The target is cobalt-precorrin 5A hydrolase from Pseudonocardia, possibly a single domain of it.

Target sequence: MTGPHPEPGPGPEPGSGLVVGIGARRGVTAGAVRALLDRVAAEHGLDLAGAVVATLETKLDEPGLRDAVTGSTLLGLPAEVLAGVTVPHPNDRAERAVGTPSVAEAAALHAAGRSAGDGAVVTLVVPKTAGDGVTVAVASYRRHRRNGP

Starting minibinder: SAAEFRRFLAEYEGDFGLALELARRAYRDARRRGDEEQAEALREAFESDEEDSLLIVIIRYARRYGLLRR

Nothing here was measured in a binding experiment; all structures and outcomes are computer predictions.

The first variant was E50D, in a binder loop. Glu50 had no assignable contacts, because the model could not place the starting design on the target with confidence. Computed binding stayed about level, and the starting design remained the parent. Asp50 found no consistent partner, so shortening this acidic side chain apparently did little by itself.

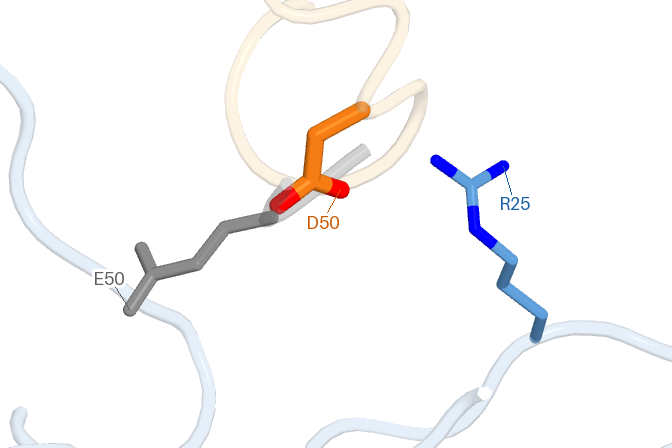
E50D near the target's Arg25, with the old binder overlaid on the new pose; in close-ups, old side chains are gray, new ones orange and target residues blue. Here and below, any dashes link polar atoms that lie close in one sampled model; the text goes by what most predictions agree on, which may be fewer bonds.

E50N/D52M removed the charges at Glu50 and at Asp52 in the binder's fourth helix, neither of which had defined contacts yet. By the model, this variant was less likely to bind. Its placement was also uncertain, leaving no contacts to explain the drop.

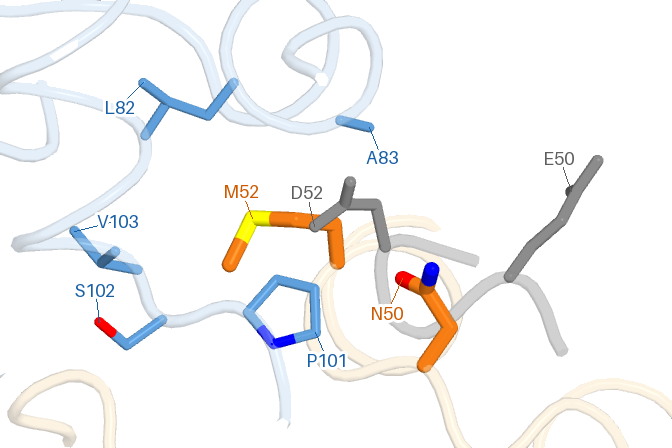
E50N/D52M near the target's Leu82, Ala83 and Pro101 to Val103, with the old binder overlaid on the new pose.

E50N/D52Y changed the same two acids, this time with an aromatic ring at 52. Computed binding went down, again without a reliable pose. Either the shared Asn50 or the loss of Asp52 could have been responsible.

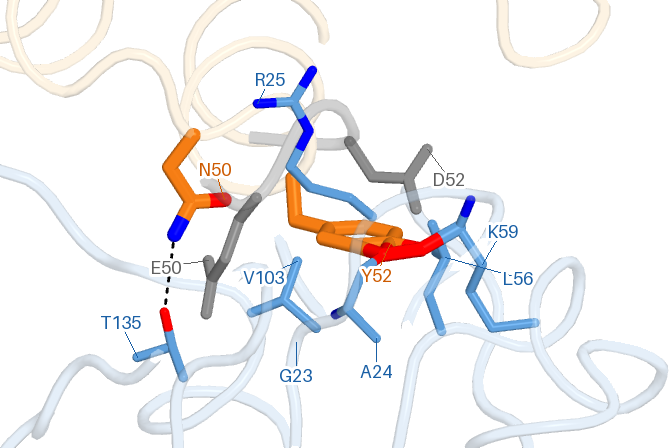
E50N/D52Y with the target's Gly23 to Arg25, Leu56 and Lys59.

D49V/E50D altered neighboring loop acids in the still unplaced parent. The pair was computed to be highly favorable and became the new parent. Val49 nestled against the target's Ala130, Gly133 and Val134, and its backbone hydrogen-bonded to Arg25, while Asp50 lay along the target's Gly23, Ala24 and Arg25. Since E50D alone had been neutral, D49V made the difference, at least with Asp50 beside it. Valine probably suited this small nonpolar patch because, unlike aspartate, it has no charge to strip of water.

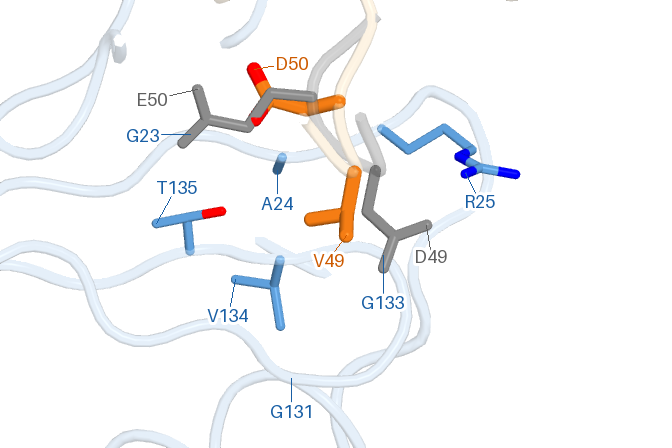
D49V/E50D with the target's Gly23 to Arg25, Gly133 and Val134.

F16P/L55V changed Phe16 in the binder's second helix, which rested on the target's Arg25, and Leu55 in the fourth, which grazed the target's Ala79. Computed binding fell sharply, and the model could no longer settle on a pose. Proline removes the ring that lay against the arginine and can disrupt a helix, though the smaller, branched Val55 may also have hurt.

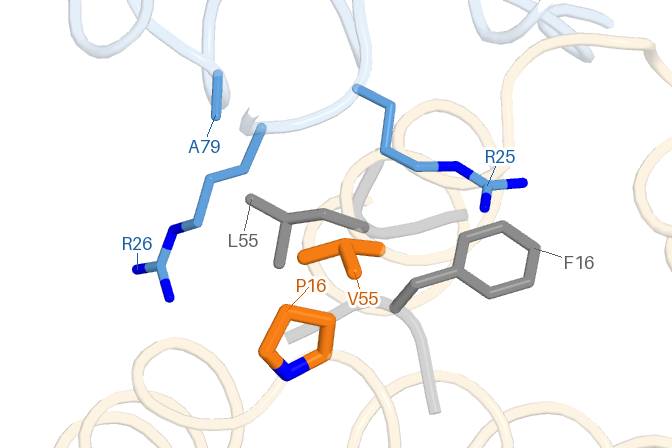
F16P/L55V overlaid on the parent's pose, with the target's Arg25, Arg26 and Ala79.

In A2S/R63F, first-helix Ala2 had no regular target partner, whereas fourth-helix Arg63 hydrogen-bonded to the backbone of the target's Glu80. The model rated this variant more likely to bind, and it became the parent. Phe63 leaned against Glu80, and Ser2 stayed out of the interface. A ring covering the nonpolar part of the glutamate may have been worth more than an exposed hydrogen bond, but the two mutations were not tested separately.

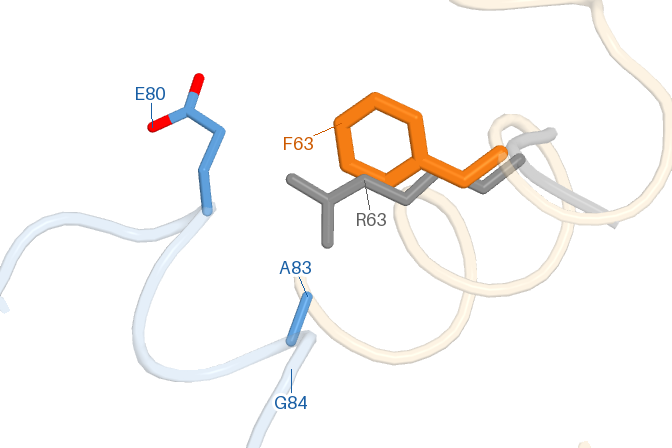
R63F with the target's Glu80, Ala83 and Gly84.

E40Y/S53Q came next. Glu40, in the binder's third helix, brushed the target's Arg96 and Thr100; Ser53, in the fourth, sat against the target's Ser102 and hydrogen-bonded to the backbone of Val103. This combination was computed to be strongly unfavorable. Tyr40 held no contact, and Gln53 only skimmed the target's Thr100 to Val103. The binder's fourth helix gained contacts with Ala79, Glu80 and Ala83, but Phe16 left Arg25, and Ala41 and Glu44 lost their hydrogen bonds to the target's Thr100. Glutamine was plausibly too long for a spot where serine reached the backbone at close range.

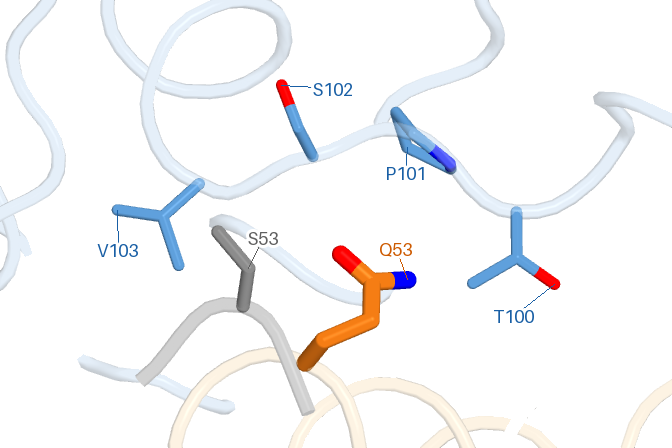
S53Q with the target's Thr100, Pro101, Ser102 and Val103.

E51K/F63W involved Phe63, on the target's Glu80, and fourth-helix Glu51, which lay against the target's Arg25, hydrogen-bonded to the Arg26 backbone and formed a salt bridge with Lys59. The variant was far less likely to bind, by the model. Trp63 spread across the target's Glu80, Ala83 and Gly84, but Lys51 found no partner. The binder's Phe16 and Val49 also lost their contact and hydrogen bond with Arg25, and Ala41 its bond to Thr100. Placing a positive charge among basic target residues was the likelier problem.

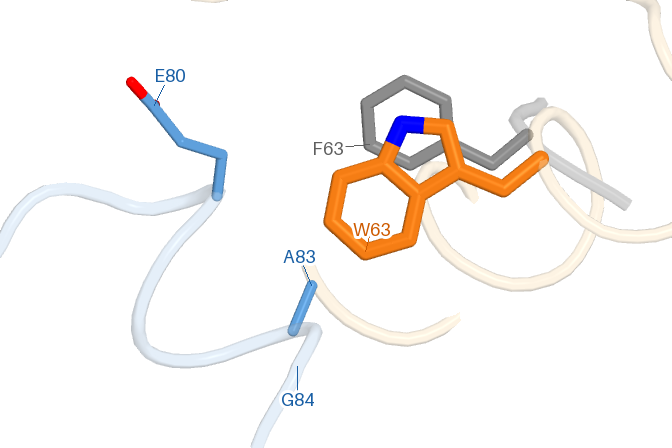
F63W with the target's Glu80, Ala83 and Gly84.

E40M/E51L put hydrophobic side chains in place of Glu40, at the fringe near the target's Arg96 and Thr100, and Glu51, the partner of its Arg25, Arg26 and Lys59. Computed binding dropped steeply. No dependable pose remained. Leucine can supply neither a salt bridge nor a side-chain hydrogen bond, which suggested that simply avoiding a positive charge at 51 was not enough, although Met40 could share the blame.

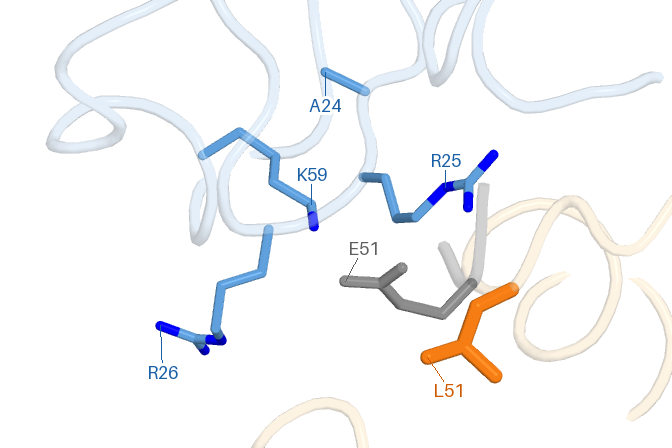
E51L with the target's Ala24, Arg25, Arg26 and Lys59.

V49Y/V57T replaced Val49, seated on the target's Ala130, Gly133 and Val134, and fourth-helix Val57, in light contact with its Thr100 and Pro101. The model found the pair very unfavorable. Neither new residue kept a target contact, and the binder shifted: its Asp50 left Gly23 and Ala24 for a salt bridge with the target's Lys128, and its Asp52 moved against Gly23 and Ser102. Tyrosine was probably too bulky for the valine's site, with the more polar Thr57 a possible added cost.

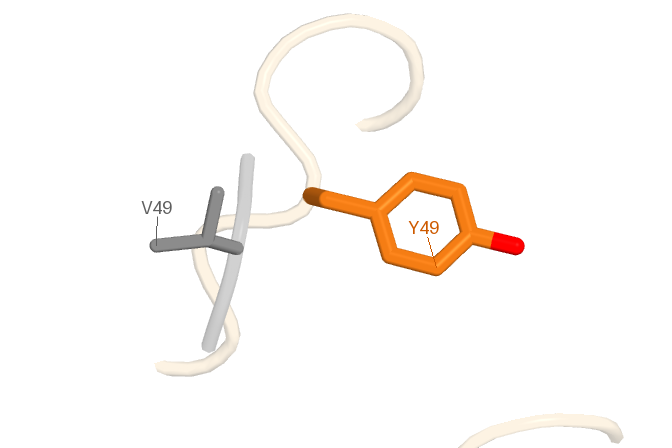
V49Y, with the old binder overlaid on the new pose and no target residue near enough to draw.

E44R/V49D restored the original aspartate in place of Val49 on that same patch and reversed the charge of third-helix Glu44, which had a salt bridge to the target's Arg96 and a hydrogen bond to Thr100. Computed binding went down by a wide margin. In a shifted pose, Arg44 merely grazed the target's Val98 and Asp49 its Arg25. New salt bridges from the binder's Asp50 to Lys128 and Glu51 to Arg25 did not compensate. The result fitted a preference for a compact nonpolar residue at 49, though Arg44 may also have been repelled by Arg96.

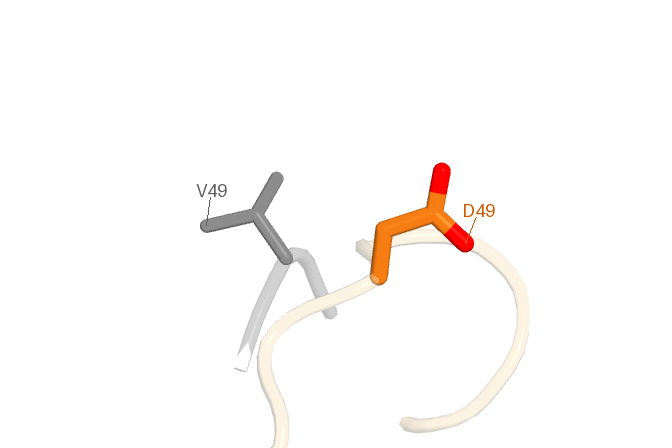
V49D, with the old binder overlaid on the new pose and no target residue within drawing range.

E13W/I59L changed the binder's loop residue Glu13, whose backbone hydrogen-bonded to the target's Arg26, and its fourth-helix Ile59, which covered the target's Ala79 and Ala83. By the model, binding became less likely. Leu59 still covered both alanines, but Trp13 made no lasting contact. The binder's Ala41 and Glu44 lost their hydrogen bonds to the target's Thr100, while its Arg60 moved from Pro101 to Gly99 and the Thr100 backbone. The loss seemed to lie more in those changes than in the alanine patch.

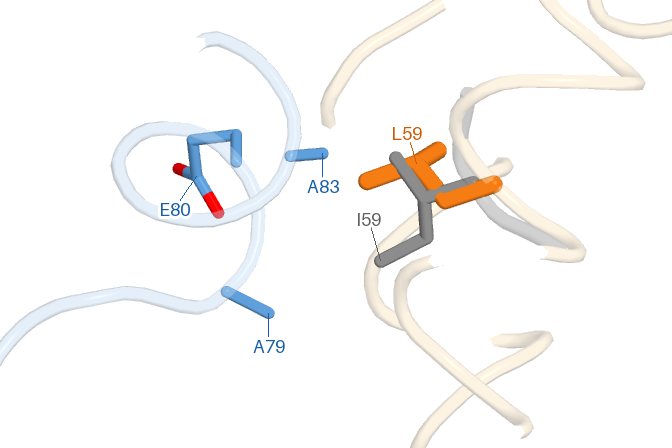
I59L with the target's Ala79, Glu80 and Ala83.

E51F/I56T altered Glu51, with its polar links to the target's Arg26 and Lys59, and the binder's Ile56, tucked among the target's Ala79, Leu82, Ala83, Pro101, Ser102 and Val103. This was computed to be severely unfavorable, and the pose became uncertain. Either mutation could account for it: phenylalanine cannot pair with a lysine as glutamate does, and threonine is smaller and more polar than that largely hydrophobic pocket seemed to need.

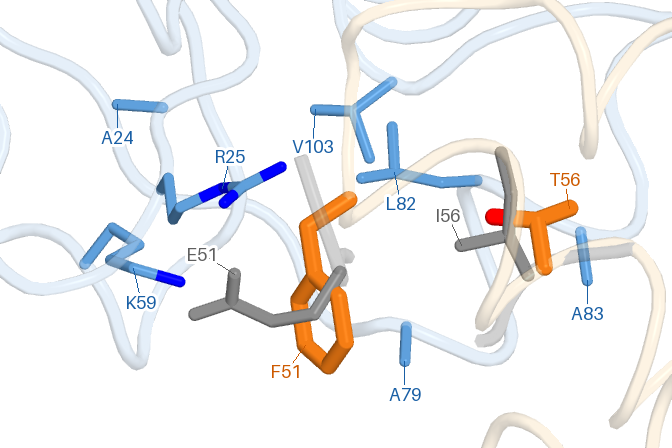
E51F/I56T overlaid on the parent's pose, with the target's Arg25, Lys59, Ala79, Leu82, Ala83 and Val103.

F16L/D50Q swapped out Phe16, on the target's Arg25, and Asp50, along its Gly23 to Arg25. Computed binding plunged, and the binder had no trustworthy placement. Leucine lacks a flat aromatic face to lay against arginine, and glutamine is longer than aspartate and uncharged. Either difference might have mattered.

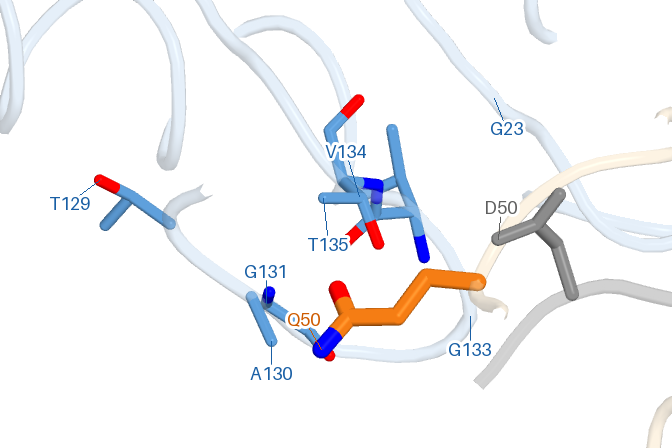
D50Q overlaid on the parent's pose, with the target's Gly23, Ala130 and Gly133 to Thr135.

L22M was a single mutation in the binder's second helix, where Leu22 had no regular contact with the target. Computed binding went up, making this the parent. Met22 also stayed off the interface, and the backbone hydrogen bond from the binder's Val49 to the target's Arg25 dropped out. The contacts did not explain the gain; a change in the binder's own packing was one possibility.

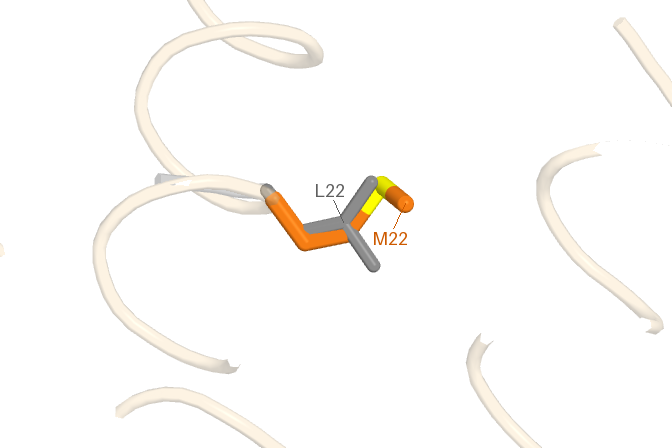
L22M, with no target residue close enough to show.

S48D added a charge just before Val49, at a loop serine with no consistent target partner. The variant was much less likely to bind, by the model, and lost its defined pose. This mutation stood alone, so position 48 mattered despite its lack of contacts. Another acid so close to the binder's Asp50, Glu51 and Asp52 may have distorted the loop.

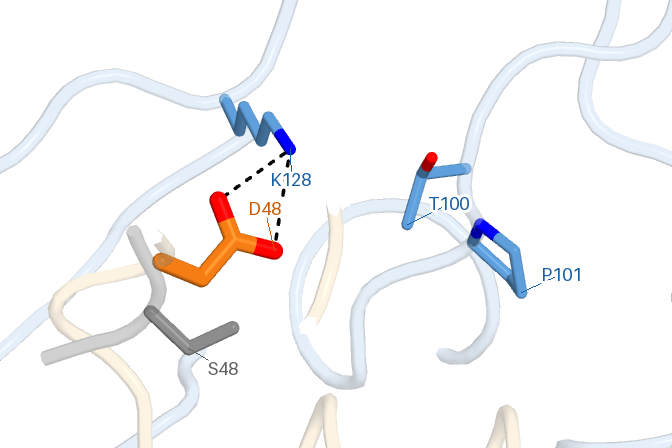
S48D with the target's Thr100, Pro101 and Lys128.

E13K/D52E changed Glu13, linked through its backbone to the target's Arg26, and Asp52, which touched the target's Leu56 and formed a salt bridge with Lys59. The model judged the pair strongly unfavorable and could not place the binder reliably. Lys13 would bring positive charge toward the target's arginines, while Glu52 would keep its charge but might overreach the space that aspartate fitted.

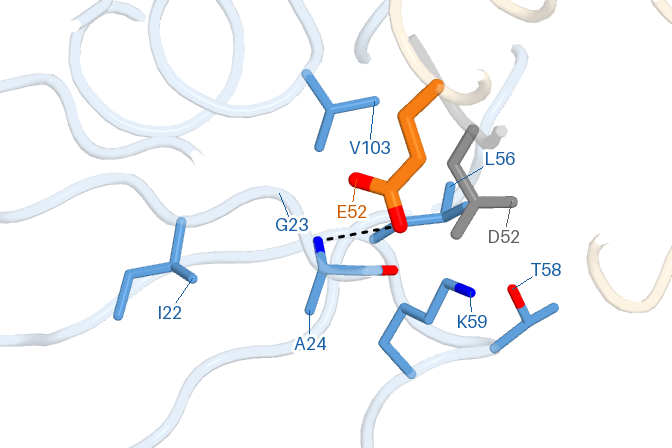
D52E with the target's Gly23, Ala24, Leu56, Thr58 and Lys59.

F5L/L67Y replaced Phe5 in the binder's first helix and Leu67 in its C-terminal loop, neither in steady contact with the target. Computed binding rose, and both mutations were kept. The new residues also stayed clear of the target, and the binder's Glu44 lost its salt bridge to the target's Arg96. Nothing in the contacts accounted for the improvement or showed which mutation caused it.

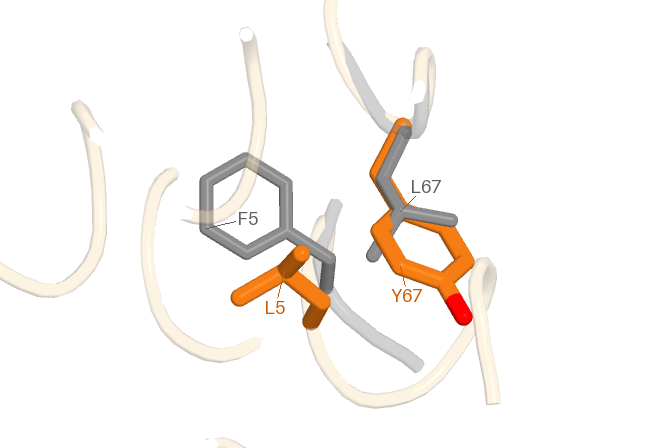
F5L/L67Y, with no target residue near enough to appear.

That variant, A2S/F5L/L22M/D49V/E50D/R63F/L67Y relative to the start, was the best overall. It had a confidently modelled interface and was predicted to be far more likely to bind than the starting design.

Final sequence: SSAELRRFLAEYEGDFGLALEMARRAYRDARRRGDEEQAEALREAFESVDEDSLLIVIIRYAFRYGYLRR

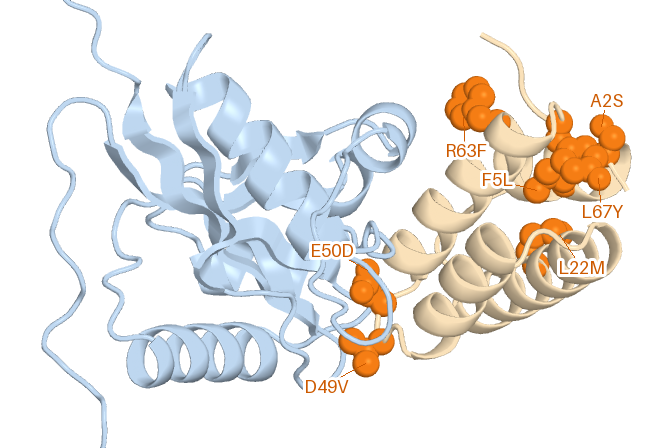
The final complex, with the target pale blue, the binder pale orange and side chains that differ from the start as orange spheres.

The predictions favored a binder that combined compact hydrophobic side chains with well-placed acids. The clearest gain came from valine at binder position 49, against the target's Ala130, Gly133 and Val134, with its backbone bond to Arg25 present again in the final model. Next to it, the predictions favored Asp50 along the target's Gly23 and Ala24, and Glu51 and Asp52 paired with the target's Lys59. The binder's Phe16 and the Glu13 backbone engaged the target's Arg25 and Arg26.

Along the binder's fourth helix, the preferred pattern was a small hydrogen-bonding Ser53 at the target's Val103 backbone, hydrophobic Ile56 and Ile59 on the surface around Ala79 and Ala83, and aromatic Phe63 on Glu80. The binder's Val57 and Arg60 flanked the target's Pro101, with Arg60 also bonding to the Val85 backbone, while its Ala41 and Glu44 held the target's Thr100.

The model disfavored variants with an acid at binder position 48, aspartate or tyrosine at 49, a basic or hydrophobic residue at 51, a longer side chain at 52 or 53, a polar one at 56, or no aromatic ring at 16. Apart from S48D, these came with a second mutation, so each is a caution rather than an isolated effect. New contacts elsewhere did not rescue computed binding when these central interactions were lost.